A lone tryptophan sits at the edge of a largely hydrophobic site on the target, the type I restriction enzyme EcoEI specificity protein from Bacillota. An 85-residue minibinder meets this site mainly through its first strand and first helix.

Target sequence: MKKVKLGEVATFINGYAFKPQDWSSEGKEIIRIQNLTKTSTEINYYSGTIDKKYIVEAGDILISWSGTLGVFQWRGRSAVLNQHIFKVVFDKIDIDKSYIYEIIQQVQQFLI

Starting binder: GKKHKPVDVTIYYRTNSKKFLKYIAKLAIIAVIIILKVRGEKNLEKLKRLIEKEMRKAVKKIKKRMKKEGIDAEIEFEVNVKEEN

Predicted starting complex, target first:
């Protein structure tokens, strides 16, 4: 049998620790758990520079893990990732993009 | 994250199907969700058992889906719990 550890399947990137003083009226959206769960319509923005790893593009898989536990697919414009949300990057195994939609749907149906 | 994690999961598999990779990806995400859900449990032996119980359920569901798709694969897992990874 072949073996793989979780860290050998994907990279799980925790978001940046944004603070209220980082917020702006323009720039990229800051993705927060309450936005993913639709418990807030308030959108905060960040106009500064940030490491590329914190940038989220449409189609990226996100896992919220503080407060509400869930898995989501980002569907918005290019945005920045707040802490307590993992961005899942399949940079270690070759997965056809056509399977990503199926993975998200089936994982969402699997809630513990 | 870079948090101190006492838990790791290893997945063992054998398959001749390229379609199997999506199930490994799915199982890895589910394993992370399970670990996150129970991370508050401080008794390490109980933590291991909780993760194993949920992993068995997840693997059973994945095997059922693979059978429906005609994918021949073997899947096993091991949960390791220790103070440092």

Every structure here is modeled, and every binding outcome is a prediction from those models, not a measurement. Swaps are always in the binder, and each design is compared with the baseline, the best design so far.

What do Ala25→Glu and Ala28→Leu do in the first helix? Predicted affinity decreases sharply, so the starting binder remains the baseline. The alanines touch target Phe90 and Val9, respectively. The altered binder cannot be placed reliably, so buried charge and crowding are only possible explanations.

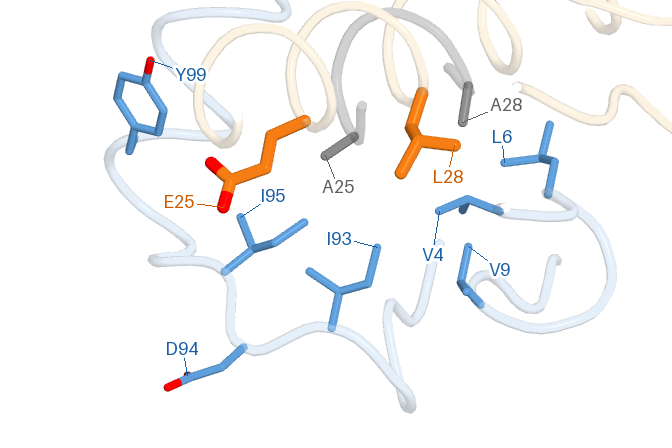
Ala25→Glu and Ala28→Leu near target Val9 and Ile93, with old side chains gray, new ones orange and target residues blue. The close-ups each come from a single predicted structure, whose polar contacts are dashed; the discussion ignores those that don't recur across predictions.

How do Ile11→Leu and Ile33→Leu fare? They are predicted to strengthen binding greatly, and both carry forward. On the strand, Leu11 keeps the backbone hydrogen bond to target Val4 and adds packing against Val4 and Leu6. On the helix, position 33 now reaches target Leu111 as well as Leu69. Leucine branches farther from the backbone, which may improve the fit at either position.

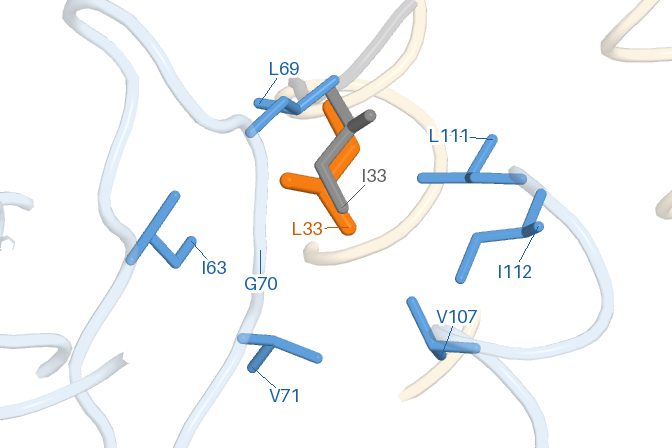
Ile33→Leu beside target Leu69, Val71 and Leu111.

What follows from Lys26→Gln and Ile51→Ala? Predicted affinity increases, giving a new baseline. Position 26 loses its hydrogen bond to target Gln106 but adds Val107 to its contacts with Ile103 and Gln106. A neutral side chain may suit these partly nonpolar surroundings. Position 51 has no stable target contact either way, though it could contribute indirectly.

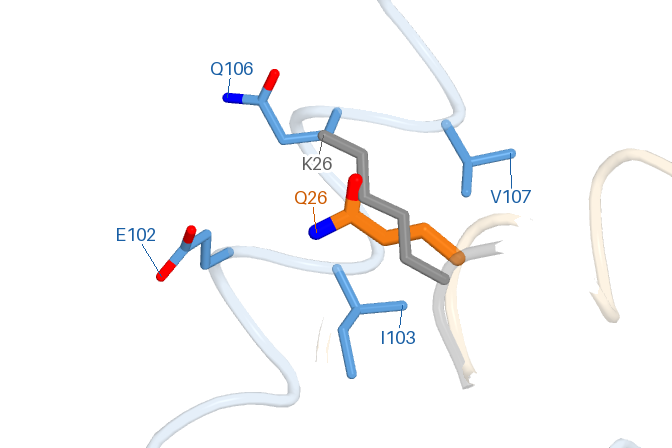
Lys26→Gln near target Ile103, Gln106 and Val107.

Do Lys2→Tyr and Lys57→Val make a difference? Predicted affinity is about the same, and the baseline stays. Unlike the lysine, the loop's new tyrosine rests against target Phe12 and Phe86, while position 57 still only grazes target Phe110. Added contacts need not bring a gain.

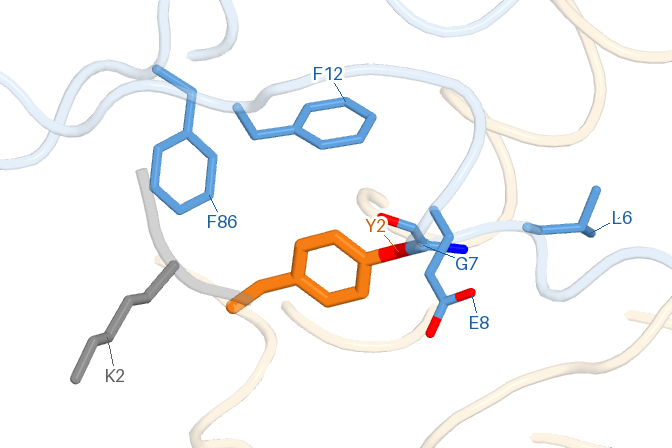
Lys2→Tyr with target Phe12 and Phe86.

What about Lys2→Ser, Arg14→Lys and Glu74→Asp? Predicted binding hardly changes, and none is kept. Position 2 still lacks a lasting contact, and the shorter side chains at 14 and 74 draw back from target Met1, suggesting that those contacts matter little.

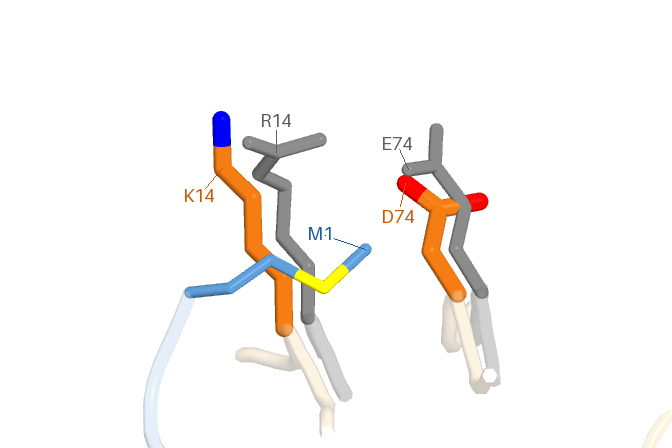
Arg14→Lys and Glu74→Asp beside target Met1.

What happens with Ile29→Trp, Arg39→Tyr and Glu76→Ile? They are predicted to weaken binding severely and are dropped. In the baseline, Ile29 nestles among target Ile61, Ile63, Phe90 and Val107, Arg39 hydrogen-bonds to the backbone of target Trp65, and Glu76 touches target Met1. Tryptophan may overfill the pocket, but there is no reliable model of the new complex to confirm this.

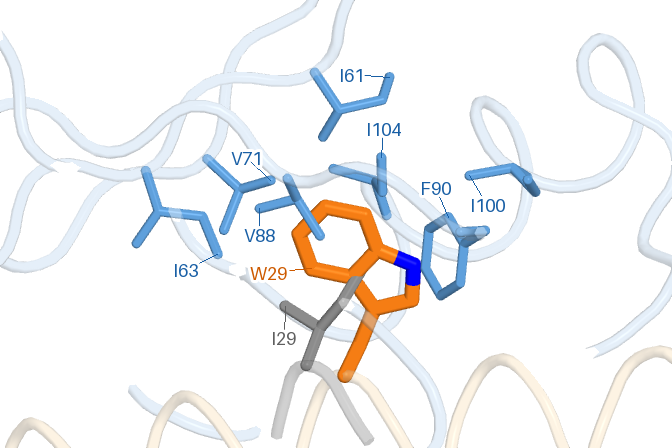
Ile29→Trp among target Ile61, Ile63 and Phe90.

Where do Asp8→Glu, Ala31→Ser and Val32→Met lead? Predicted affinity increases, and this design becomes the baseline. The longer Glu8 forms a salt bridge with target Lys5 that aspartate did not make. Position 31 stays against target Leu6, and position 32 against target Phe12 and Phe86. The charge pair is a plausible cause, though it is not tested alone.

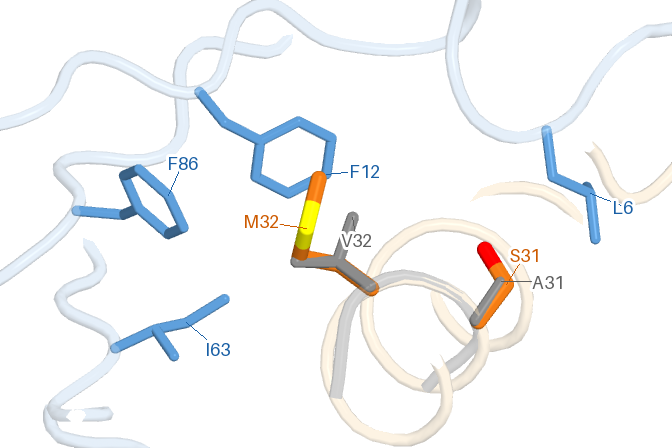
Val32→Met and Ala31→Ser near target Leu6, Phe12 and Phe86.

How does the first helix respond to Leu21→Val and Leu27→Glu? Predicted affinity holds roughly level, so the baseline stands. The smaller Val21 keeps target Ile95 but loses Ile93. Glu27 touches target Leu6 as leucine did, perhaps through the nonpolar stem of its side chain.

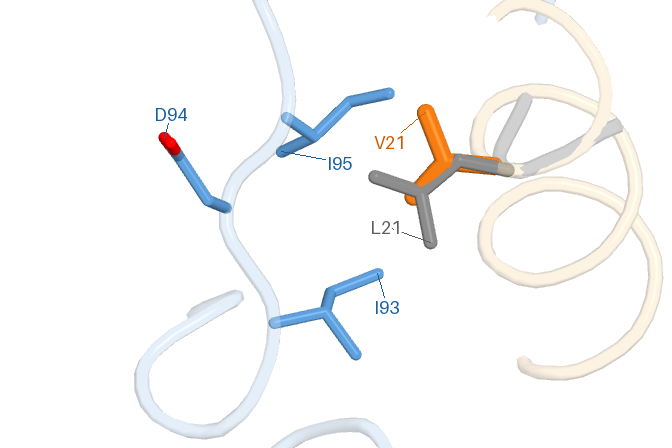
Leu21→Val beside target Ile93 and Ile95.

What comes of Ala28→Leu, Ile34→Met and Arg65→Met? Predicted affinity decreases steeply, and the design is set aside. Where alanine touched only target Val9, Leu28 also meets target Leu6, Phe12 and Phe90. Nearby binder residues 21 and 24 lose contacts, suggesting that the bulk displaces the helix. The methionines may share the blame, since position 34 loses target Phe110 and position 65 its hydrogen bond to target Gln106.

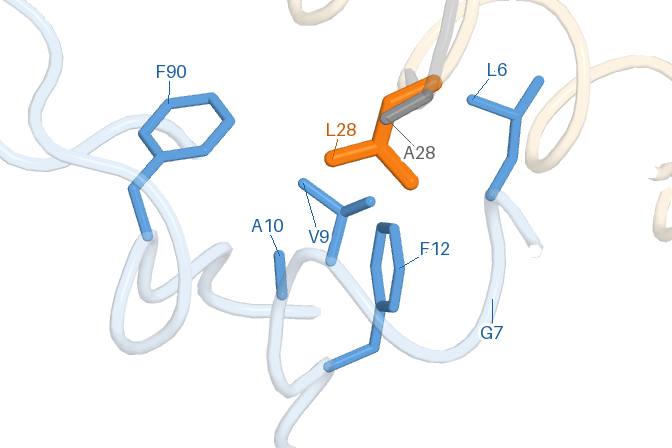
Ala28→Leu among target Leu6, Val9, Phe12 and Phe90.

How do Leu36→Arg and Glu76→Ile compare with the baseline? The pair is predicted to weaken binding and is not kept. Leu36 lies against target Trp65, Leu69 and Phe86, of which arginine retains only Trp65, and binder Arg39 loses its hydrogen bond. Position 76 still touches target Met1, so charge in a hydrophobic patch is the likelier cause.

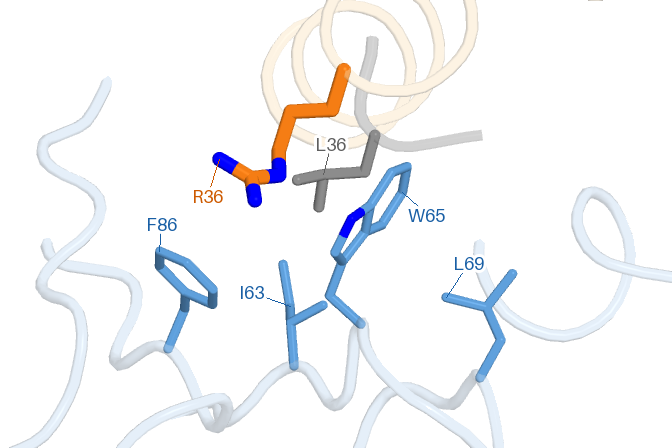
Leu36→Arg near target Trp65, Leu69 and Phe86.

What is the effect of Arg14→Glu and Arg65→Lys? Little change in binding is predicted, and neither carries forward. Lysine preserves arginine's hydrogen bond to target Gln106. Glu14 only brushes target Met1 and Lys2, again loosening the Met1 contact at no evident cost.

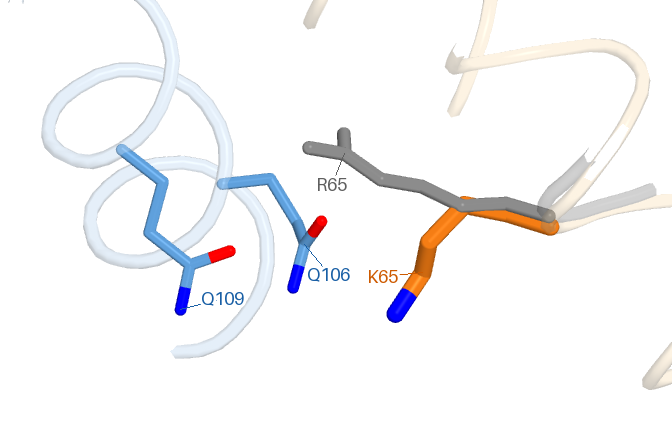
Arg65→Lys with target Gln106 and Gln109.

And if the second helix takes Glu54→Thr and Arg65→Glu? Predicted affinity is essentially unchanged, as is the baseline. Position 54 still skims target Phe110, while Glu65 gives up the hydrogen bond and packing with target Gln106. That link therefore looks dispensable.

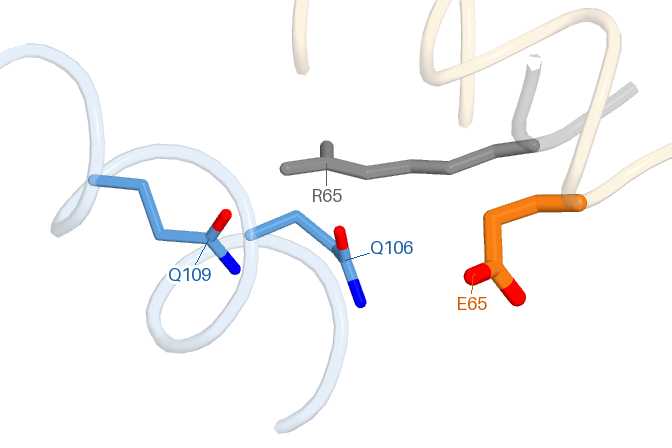
Arg65→Glu with target Gln106 and Gln109.

What do Ile29→Leu and Met32→Val bring? Binding is predicted to stay similar, so the baseline remains. Leu29 trades target Ile61 for Val88 while keeping Phe90 and Val107, and Val32 holds target Phe12 but loses Phe86. This region seems to accept modest changes in hydrophobic shape.

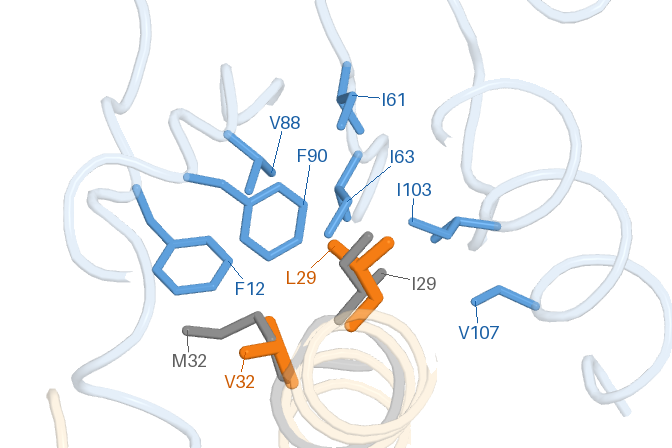
Ile29→Leu and Met32→Val among target Phe12, Ile61, Val88 and Phe90.

Do Arg14→Leu, Leu21→Val and Glu76→Ala shift the balance? Predicted affinity scarcely moves, and the swaps are left behind. This time Val21 keeps both target Ile93 and Ile95. Leu14 only grazes target Met1 and Ala76 loses it, further suggesting that this end of the target contributes little.

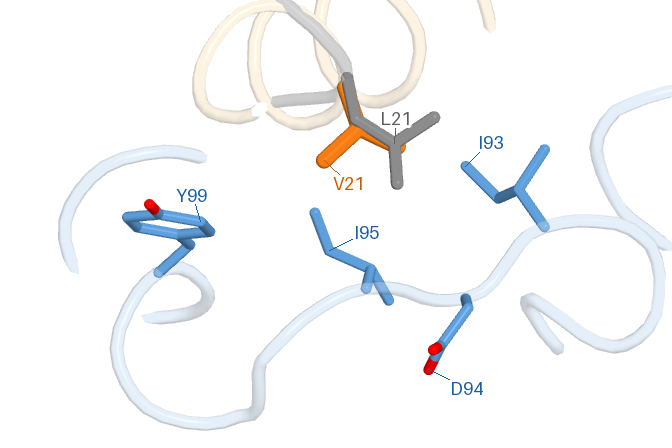
Leu21→Val near target Ile93, Ile95 and Tyr99.

How does a design with Leu27→Met and Leu33→Ile perform? Its predicted affinity about matches the baseline, which stays. Position 27 keeps target Leu6, and position 33 exchanges target Val71 for Leu69 while retaining Leu111. Restoring isoleucine without evident cost hints that Leu11 mattered more in the earlier gain, though the surroundings now differ.

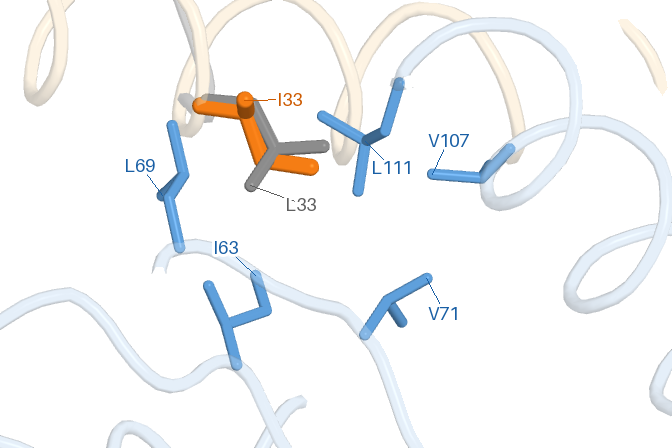
Leu33→Ile beside target Leu69, Val71 and Leu111.

What results from Leu21→Tyr, Ala28→Glu and Met32→Ser? Predicted affinity decreases, and none is adopted. Glu28 reaches beyond alanine's contact to hydrogen-bond with the backbone of target Gly7, Val9 and Ala10, but this may not repay burying a charge beside target Phe12 and Phe90. Tyr21 also loosens the hold on target Ile93 and Ile95, and Ser32 loses target Phe86.

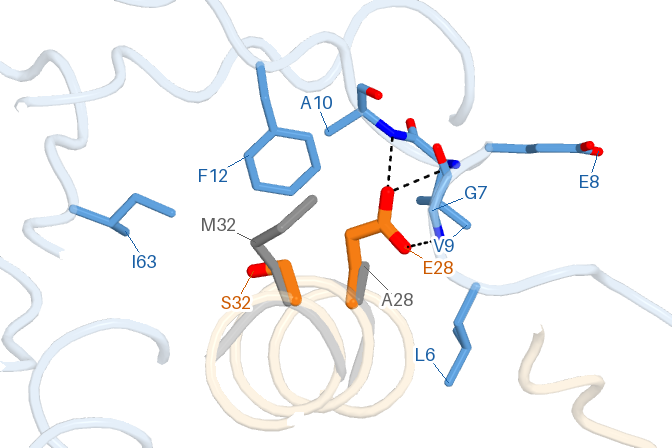
Ala28→Glu and Met32→Ser near target Gly7, Val9, Ala10 and Phe12.

How do Leu27→Gln, Ile34→Val and Met55→Trp play out? Together they are predicted to weaken binding, so the baseline holds. Gln27 keeps target Leu6, the shorter Val34 loses target Phe110, and Trp55 presses on target Leu6, which methionine only brushed. Since position 27 tolerated glutamate, lost packing at 34 or bulk at 55 seems more likely responsible.

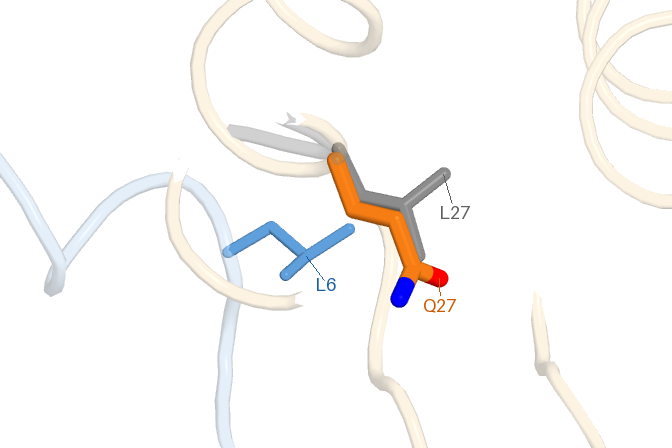
Leu27→Gln beside target Leu6.

The best design overall carries Asp8→Glu, Ile11→Leu, Lys26→Gln, Ala31→Ser, Val32→Met, Ile33→Leu and Ile51→Ala, and its predicted binding is far stronger than the starting binder's.

Final binder: GKKHKPVEVTLYYRTNSKKFLKYIAQLAIISMLIILKVRGEKNLEKLKRLAEKEMRKAVKKIKKRMKKEGIDAEIEFEVNVKEEN

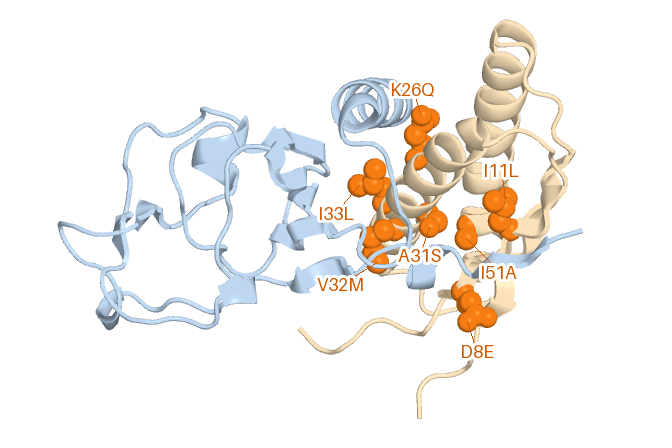
The final complex, with the target pale blue, the binder pale orange and the changed side chains as orange spheres.

For this target, the predictions favor a paired strand beside a hydrophobic helix. Binder positions 9, 11 and 13 make backbone hydrogen bonds with target Leu6, Val4 and Lys2. Leucine at 11 adds packing, and glutamate at 8 reaches target Lys5.

Along the helix, they favor alanine at 25 and 28, neutral glutamine at 26, isoleucine or leucine at 29 and 33, and methionine or valine at 32. Isoleucines at 30 and 34 cover target Phe110, and leucine at 36 fills the patch by target Trp65. Binder positions 2, 14, 27 and 65 appear more permissive.

Because the swaps came in groups, the cautions are inferences: avoid bulk or charge at 25 and 28, a large aromatic at 29 and charge at 36, even where a swap adds contacts.